# Nanobody variants against ribonuclease VapC

The target, ribonuclease VapC: MVIIDTNIIIDHLRQRDKKDTDYMILARDSKSELAISVITLQELYSGSSTKKEEAEKLLLASIAPLKILPYTYEVSQFAGEIMRDSEKPIEFADAAIAATTIVYGGQLLTLDKKDFSHIKDLRIRE

The starting nanobody, numbered sequentially along its chain: EVQLVESGGGLVQPGGSLTLSCAASGFTFRNYHMAWYRQAPGKKRELVAGIIILGRTTYMDSVKGRFTISRDNAKNSVYLQMNSLRAEDTAVYYCATFYLDPDGEPVPADDLWGQGTLVTVSS

Folding the sequences together gives this model.
């Protein structure tokens, strides 16, 4: 299973030519289950462009093939531990996505590998 | 190359005990959830027990209280302690990596299965 960070989806949505985005390249390699955290859904909808019907339709079409992983008690507890124990500050959403990836036993695809490189047990997709 | 090598199977009487071992190589073992599966002749392969990297375990109902899964990250190994063995526990036992689906159910991560180790429970 590959968990997709929010910035991969945002980059895909912003590109005029979408065929070579990191998201599209991953989608063509359909051997793995593809997923997002429900926290990624919250981040995507926080964008003001989703007030426009066409932008929301594009967003929903782009994520339609993805599994949406819940923010469970176990994920929430572990995300809190990641934030508590990190030597560097880590954003709430990044900790939530990392904890989701670890608890569900997947690997993370992100544009910001450096932001996640300090998290033990996290598999980052190249 | 990813390899999972099962051992410790054999012939045992009902009520007996066995410890199965699985040696892993070719990947960063500590970062993977590990499970034991079994397959009896003419039956589907079924999950017996799983352990995630955070330490939480799960068991099929028929083995709860009799079987214990454990892992040793220093030895790249996962174990299955089987106590109070029954005839219905007779199967080939396999170890595997897994992930969780959105409902929290274990799914085998790879279509990579070794030869397994045979457990026969017979008087």
């Amino acid at each position: 299973m590959v968990i997709i960070d929010t910035n991969i989806i945002i980059d895909h949505l912003r590109q005029r030519d979408k065929k070579d985005t990191d998201y599209m390249i991953l989608a063509r390699d359909s051997k793995s289950e593809l997923a997002i955290s429900v926290i990624t859904l919250q981040e995507l909808y926080s964008g003001s462009s989703t007030k426009k019907e066409e932008a929301e339709k594009l967003l929903l079409a782009s994520i339609a093939p993805l599994k949406i992983l819940p923010y469970t008690y176990e994920v929430s507890q572990f995300a809190g531990e990641i934030m508590r124990d990190s030597e560097k500050p880590i954003e709430f959403a990044d900790a939530a996505i990392a904890a989701t990836t670890i608890v569900y036993g997947g690997q993370l695809l992100t544009l910001d590998k450096k932001d996640f490189s300090h998290i033990k047990d996290l598999r980052i997709r190249e | 190359e990813v390899q999972l090598v099962e051992s410790g199977g054999g012939l045992v009487q009902p009520g007996g005990s066995l410890t199965l071992s699985c040696a892993a190589s070719g990947f960063t073992f500590r970062n993977y959830h590990m499970a034991w599966y079994r397959q009896a002749p003419g039956k589907k392969r079924e999950l017996v027990a799983g352990i995630i990297i955070l330490g939480r375990t799960t068991y099929m109902d028929s083995v709860k209280g009799r079987f214990t899964i454990s892992r040793d990250n220093a030895k790249n190994s996962v174990y299955l302690q089987m106590n109070s063995l029954r005839a219905e526990d007779t199967a080939v036992y396999y170890c595997a990596t897994f992930y969780l689906d959105p409902d929290g159910e274990p799914v085998p991560a790879d279509d990579l299965w070794g030869q397994g180790t045979l457990v026969t429970v017979s008087s």

All structures and binding outcomes here come from computation, not measurement.

## Round 1: I52L/Y99G

I52L/Y99G is a far poorer predicted binder than the starting design. In the starting nanobody, Y99 of CDR3 rests against target M1, E33 and G105, while I52 of CDR2 only grazes target E74. The variant cannot be placed reliably. Glycine removes the ring and loosens the backbone, a plausible cause, though the edits are not tested separately.

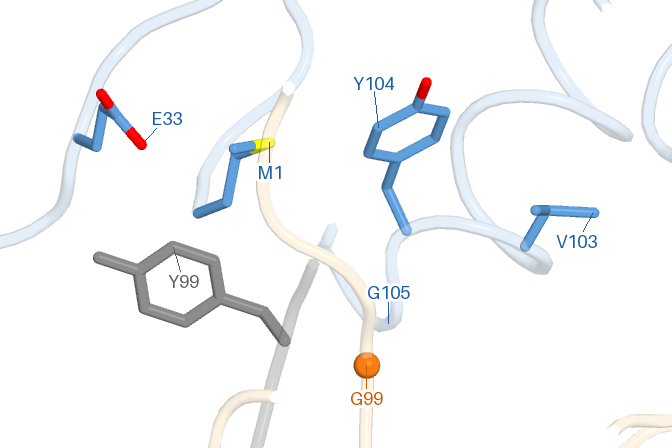
Y99G, with the old side chain in gray, the new residue in orange and target residues, including M1, E33 and G105, in blue. Here and below, any dashes link polar atoms that lie close in one sampled model; a bond that most other predictions lack is treated as absent in the text.

## Round 2: R56Y/Y99E

R56Y/Y99E comes out far behind the parent, the best design so far, in the prediction. Binder R56 in CDR2 forms a salt bridge with target E74, which neutral tyrosine cannot reproduce. Glutamate at 99 would also bring negative charge toward target E33. Either could explain why no dependable complex emerges.

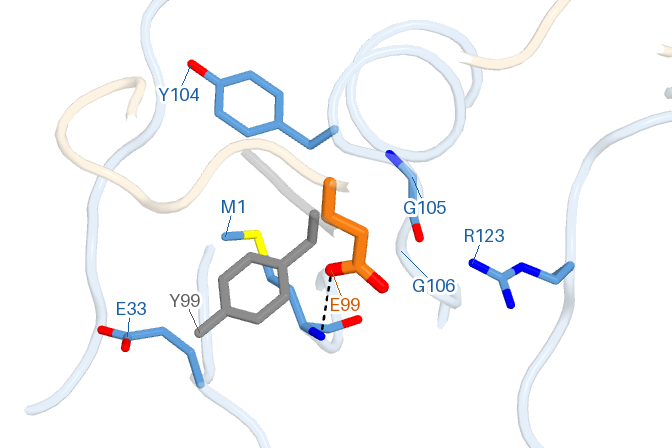
Y99E near target M1, E33, Y104 and G105.

## Round 3: D101F

D101F is predicted to be strongly deleterious. In the parent, CDR3 residue D101 only brushes target Y104, so its contacts do not explain why the variant lacks a reliable placement. The aspartate may help shape the loop.

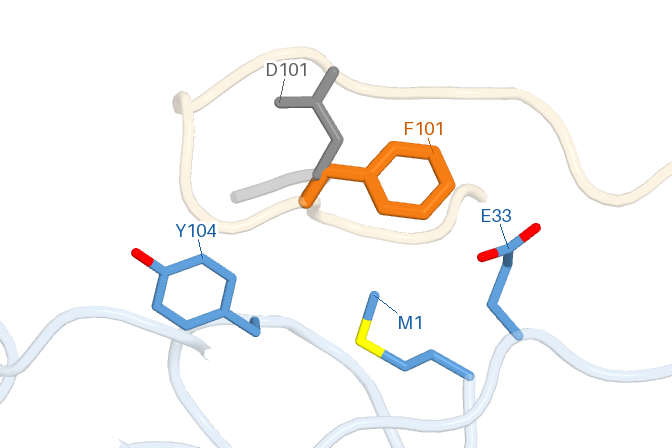
D101F overlaid on the parent's pose, with target M1, E33 and Y104.

## Round 4: H33K

With H33K, the modelled interface deteriorates sharply. Binder H33 in CDR1 lies against target G105 and hydrogen-bonds to the backbone of I102, V103 and G105. Backbone partners demand precise geometry, which flexible, charged lysine probably cannot supply. No convincing binding mode remains.

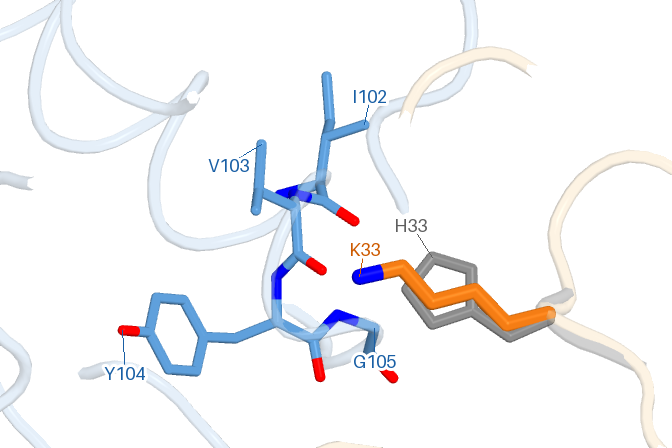
H33K overlaid on the parent's pose, with target I102 through G105.

## Round 5: Y32H/L100V

Y32H/L100V is predicted to diminish binding greatly. The parent's Y32, in CDR1, contacts and hydrogen-bonds to target R123. Its L100, in CDR3, leans on target Y104, and their backbones share a hydrogen bond. Histidine offers a smaller ring, and valine has less reach and branches nearer the backbone. The variant's placement is uncertain, and neither edit can be singled out.

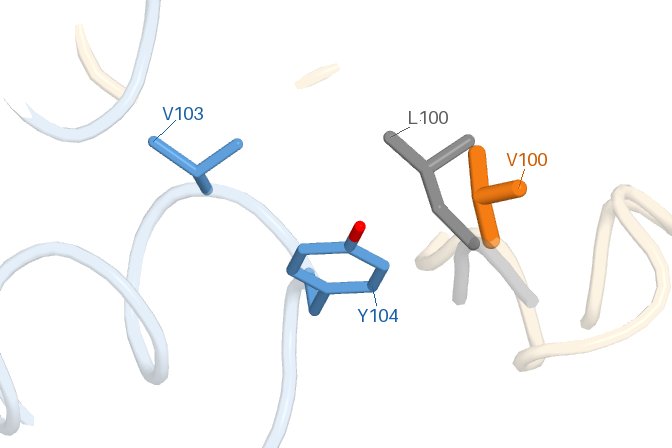
L100V beside target V103 and Y104.

## Round 6: L54F/Y99R

L54F/Y99R makes a much poorer predicted binder. CDR2 residue L54 normally sits on a hydrophobic patch formed by target F78 and I102. Phenylalanine may crowd this patch, while arginine at 99 gives up the aromatic ring beside target M1. With no trustworthy pose for the variant, both explanations stay open.

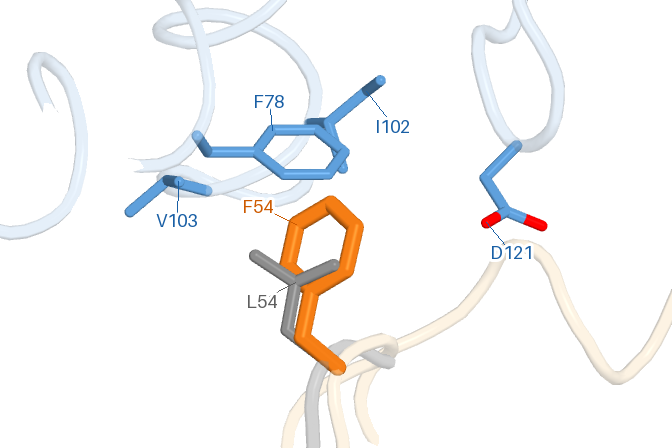
L54F superimposed on the parent's pose, near target F78 and I102.

## Round 7: L54V

L54V falls far behind in the prediction, with no settled placement on the target. Valine is still hydrophobic, but it is shorter than leucine and may not reach target F78 and I102. Shape appears to matter here as well as hydrophobicity.

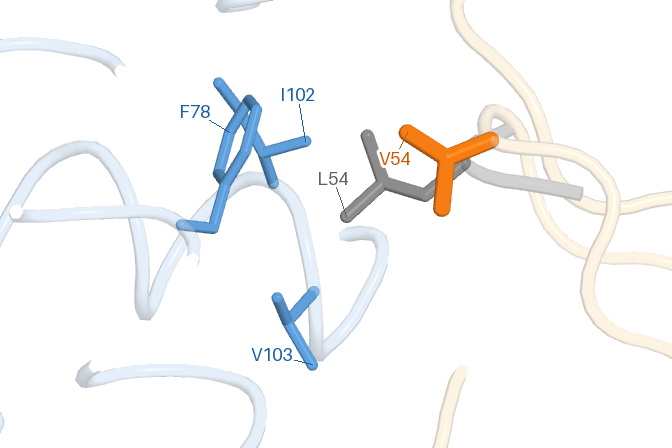
L54V overlaid on the parent's pose, with target F78, I102 and V103.

## Round 8: R30S

R30S is predicted to be highly deleterious. Binder R30 in CDR1 makes a salt bridge with target D121. Serine has neither the charge nor the length for it, and the variant finds no reliable pose, suggesting that this pairing helps anchor the nanobody.

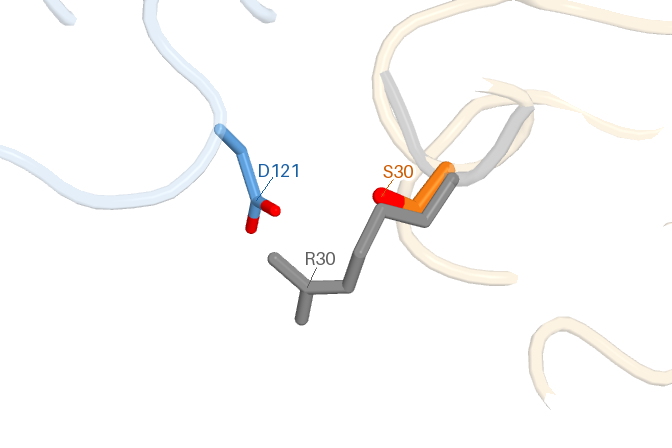
R30S superimposed on the parent's pose, opposite target D121.

## Round 9: P102A

P102A is a better predicted binder and becomes the parent. Proline at this CDR3 position touches target K67 and L69, whereas alanine touches only K67. Binder H33 also loses its hydrogen bond to the backbone of target I102. These losses do not explain the gain, but removing proline's constraint may let the loop settle more comfortably.

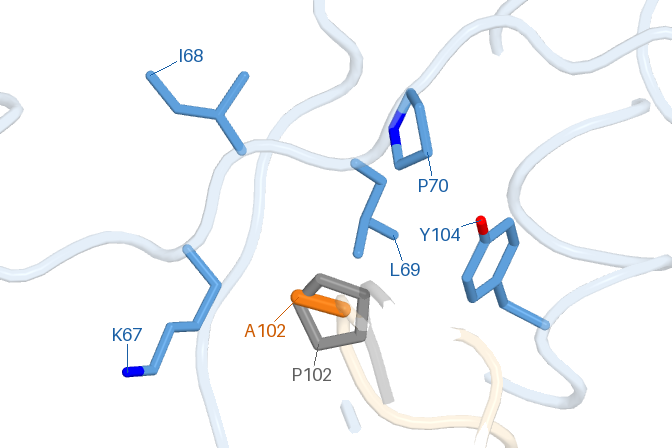
P102A near target K67, L69 and Y104.

## Round 10: H33N

Added to the P102A parent, H33N is predicted to diminish binding severely. That parent's H33 still hydrogen-bonds to the backbone of target V103 and G105. Asparagine can form hydrogen bonds too, yet no credible complex results, so the reach and flat ring of histidine probably matter.

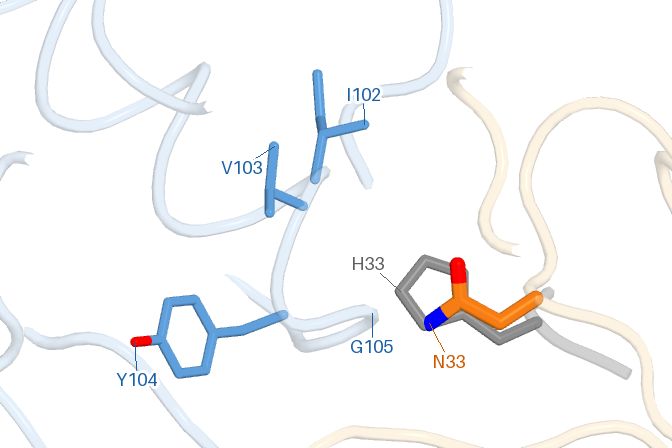
H33N alongside target I102 through G105.

## Round 11: Y32D

The modelled interface deteriorates badly with Y32D. Aspartate might seem a natural partner for target R123, but the variant cannot be positioned with confidence. A short carboxylate apparently cannot replace the broad surface that tyrosine lays against the arginine.

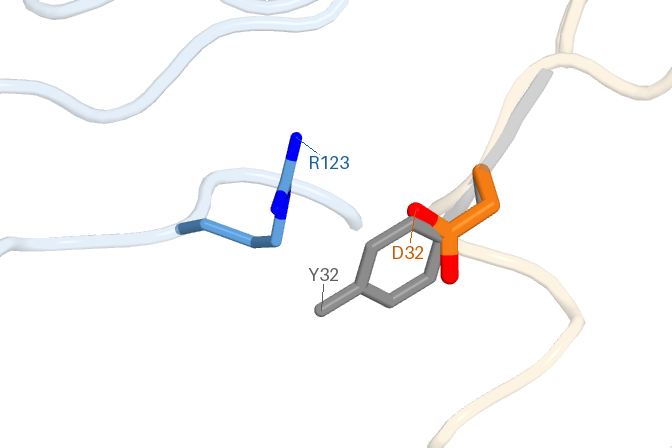
Y32D overlaid on the parent's pose, beside target R123.

## Round 12: Y32F

Y32F is predicted to be roughly neutral, and the parent keeps tyrosine. Phenylalanine loses the hydrogen bond to target R123 but still lies against it. Together with Y32D, this suggests that the ring does most of the work and the hydroxyl is dispensable.

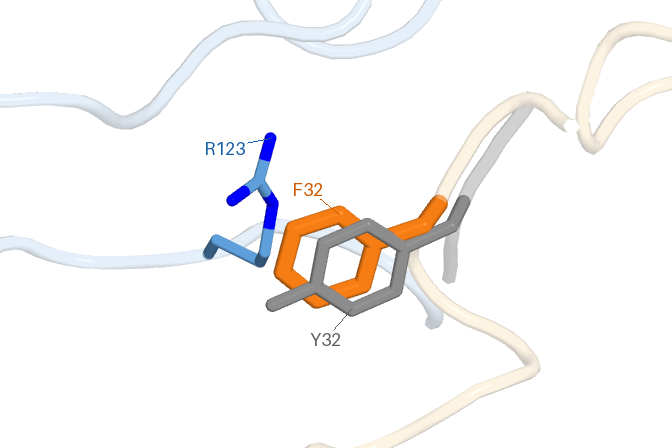
Y32F beside target R123.

## Round 13: H33M

H33M comes out far behind in the prediction, without a dependable pose. Methionine is similar to histidine in bulk, but its side chain cannot reproduce the hydrogen bonds to the backbone of target V103 and G105. With lysine and asparagine also faring badly, the site seems to need shape and polarity together.

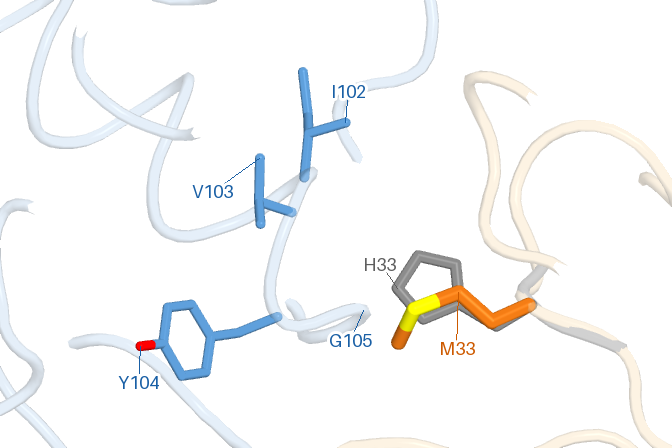
H33M superimposed on the parent's pose, with target I102 through G105.

## Round 14: Y99A

Y99A is a far poorer predicted binder. The parent's ring covers target M1 and G105, and trimming it to a methyl group leaves the binding mode unresolved. This edit isolates position 99, so losing the tyrosine could have been enough in rounds 1, 2 and 6, although the accompanying edits may also do harm.

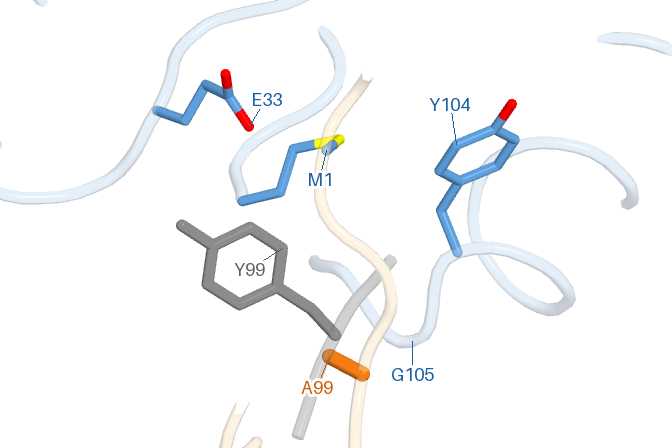
Y99A near target M1, E33 and G105.

## Round 15: N31R/L54D

N31R/L54D is predicted to be strongly deleterious. In the parent, N31 of CDR1 fits against target D121 and R123, and L54 meets target F78. Arginine could crowd or repel R123, while aspartate would put a charge against a hydrophobic surface. The variant has no reliable structure with the target, and either edit could be responsible.

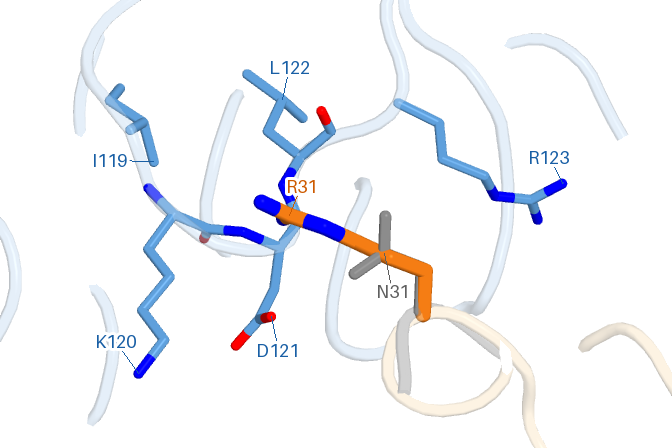
N31R overlaid on the parent's pose, near target K120, D121 and R123.

## Round 16: N31S

The modelled interface improves with N31S, which joins P102A in the parent. Where asparagine touches target D121 and R123, serine stays against R123 and adds a backbone hydrogen bond with it. The smaller side chain may allow CDR1 a closer approach.

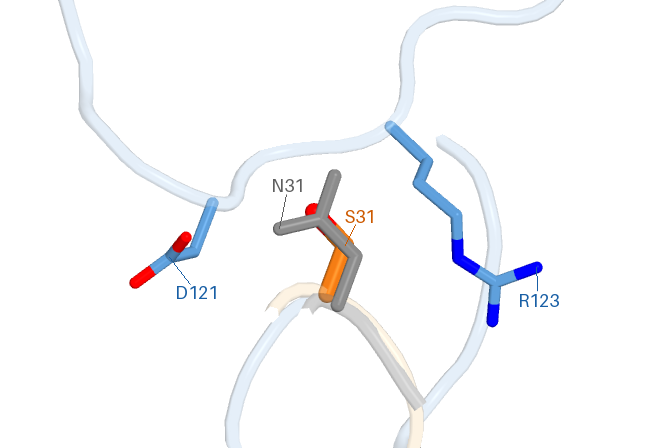
N31S beside target D121 and R123.

## Round 17: I53V/A109D

I53V/A109D is predicted to boost binding, and both edits are carried forward. In CDR2, V53 retains isoleucine's contacts with target I102 and D121, and its neighbor L54 regains contact with I102. Position 109 in CDR3 has no lasting target contact before or after. The smaller valine may help CDR2 seat itself, but an indirect effect of D109 cannot be excluded.

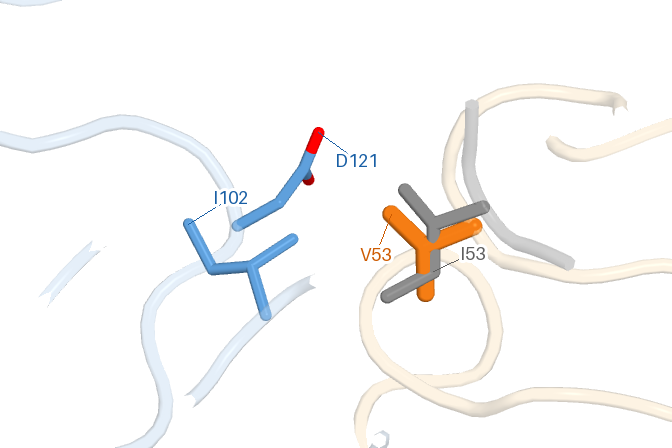
I53V beside target I102 and D121.

## Round 18: Y99I

Y99I comes out behind in the prediction and is not kept. In this parent, Y99 touches target M1 and hydrogen-bonds to E33. Isoleucine contacts M1 and G105 but loses that bond, while binder L100 gains contact with target V103. The penalty is milder than for alanine, though in a different parent, suggesting that hydrophobic bulk partly replaces tyrosine.

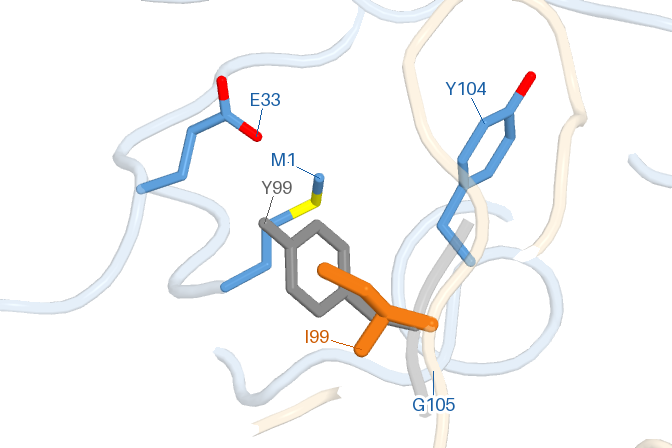
Y99I near target M1, E33 and G105.

## What this target wants from a binder

The best design is that of round 17. It carries N31S/I53V/P102A/A109D and is a far better predicted binder than the start, with a confidently modelled interface.

Its sequence: EVQLVESGGGLVQPGGSLTLSCAASGFTFRSYHMAWYRQAPGKKRELVAGIIVLGRTTYMDSVKGRFTISRDNAKNSVYLQMNSLRAEDTAVYYCATFYLDADGEPVPDDDLWGQGTLVTVSS

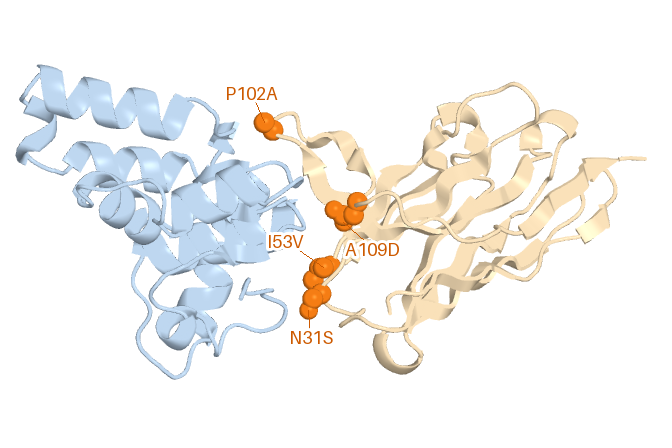
The final complex, with the target in pale blue, the binder in pale orange and side chains that differ from the start as orange spheres.

The predictions favor a binder that engages the backbone of target V103 through G105, using histidine at 33 and the backbone of L100, whose side chain rests on target Y104. Around target D121 and R123, they favor arginine at binder position 30 for its salt bridge, despite the like charge of nearby target K120, along with a small serine at 31 and tyrosine or phenylalanine at 32.

At the hydrophobic patch of target F78 and I102, leucine is preferred at binder position 54, with V53 alongside, although V53 is tested only together with D109. Tyrosine at 99 supplies both bulk against target M1 and a hydrogen bond to E33. Binder R56 pairs with target E74, but its individual contribution is untested. Within CDR3, alanine is favored over proline at 102.

The predictions argue against replacing binder H33, removing the charge of R30, giving up the rings at 32 or 99, or shortening L54. They also disfavor phenylalanine at 101, a reminder that a residue with little target contact is not necessarily free to change.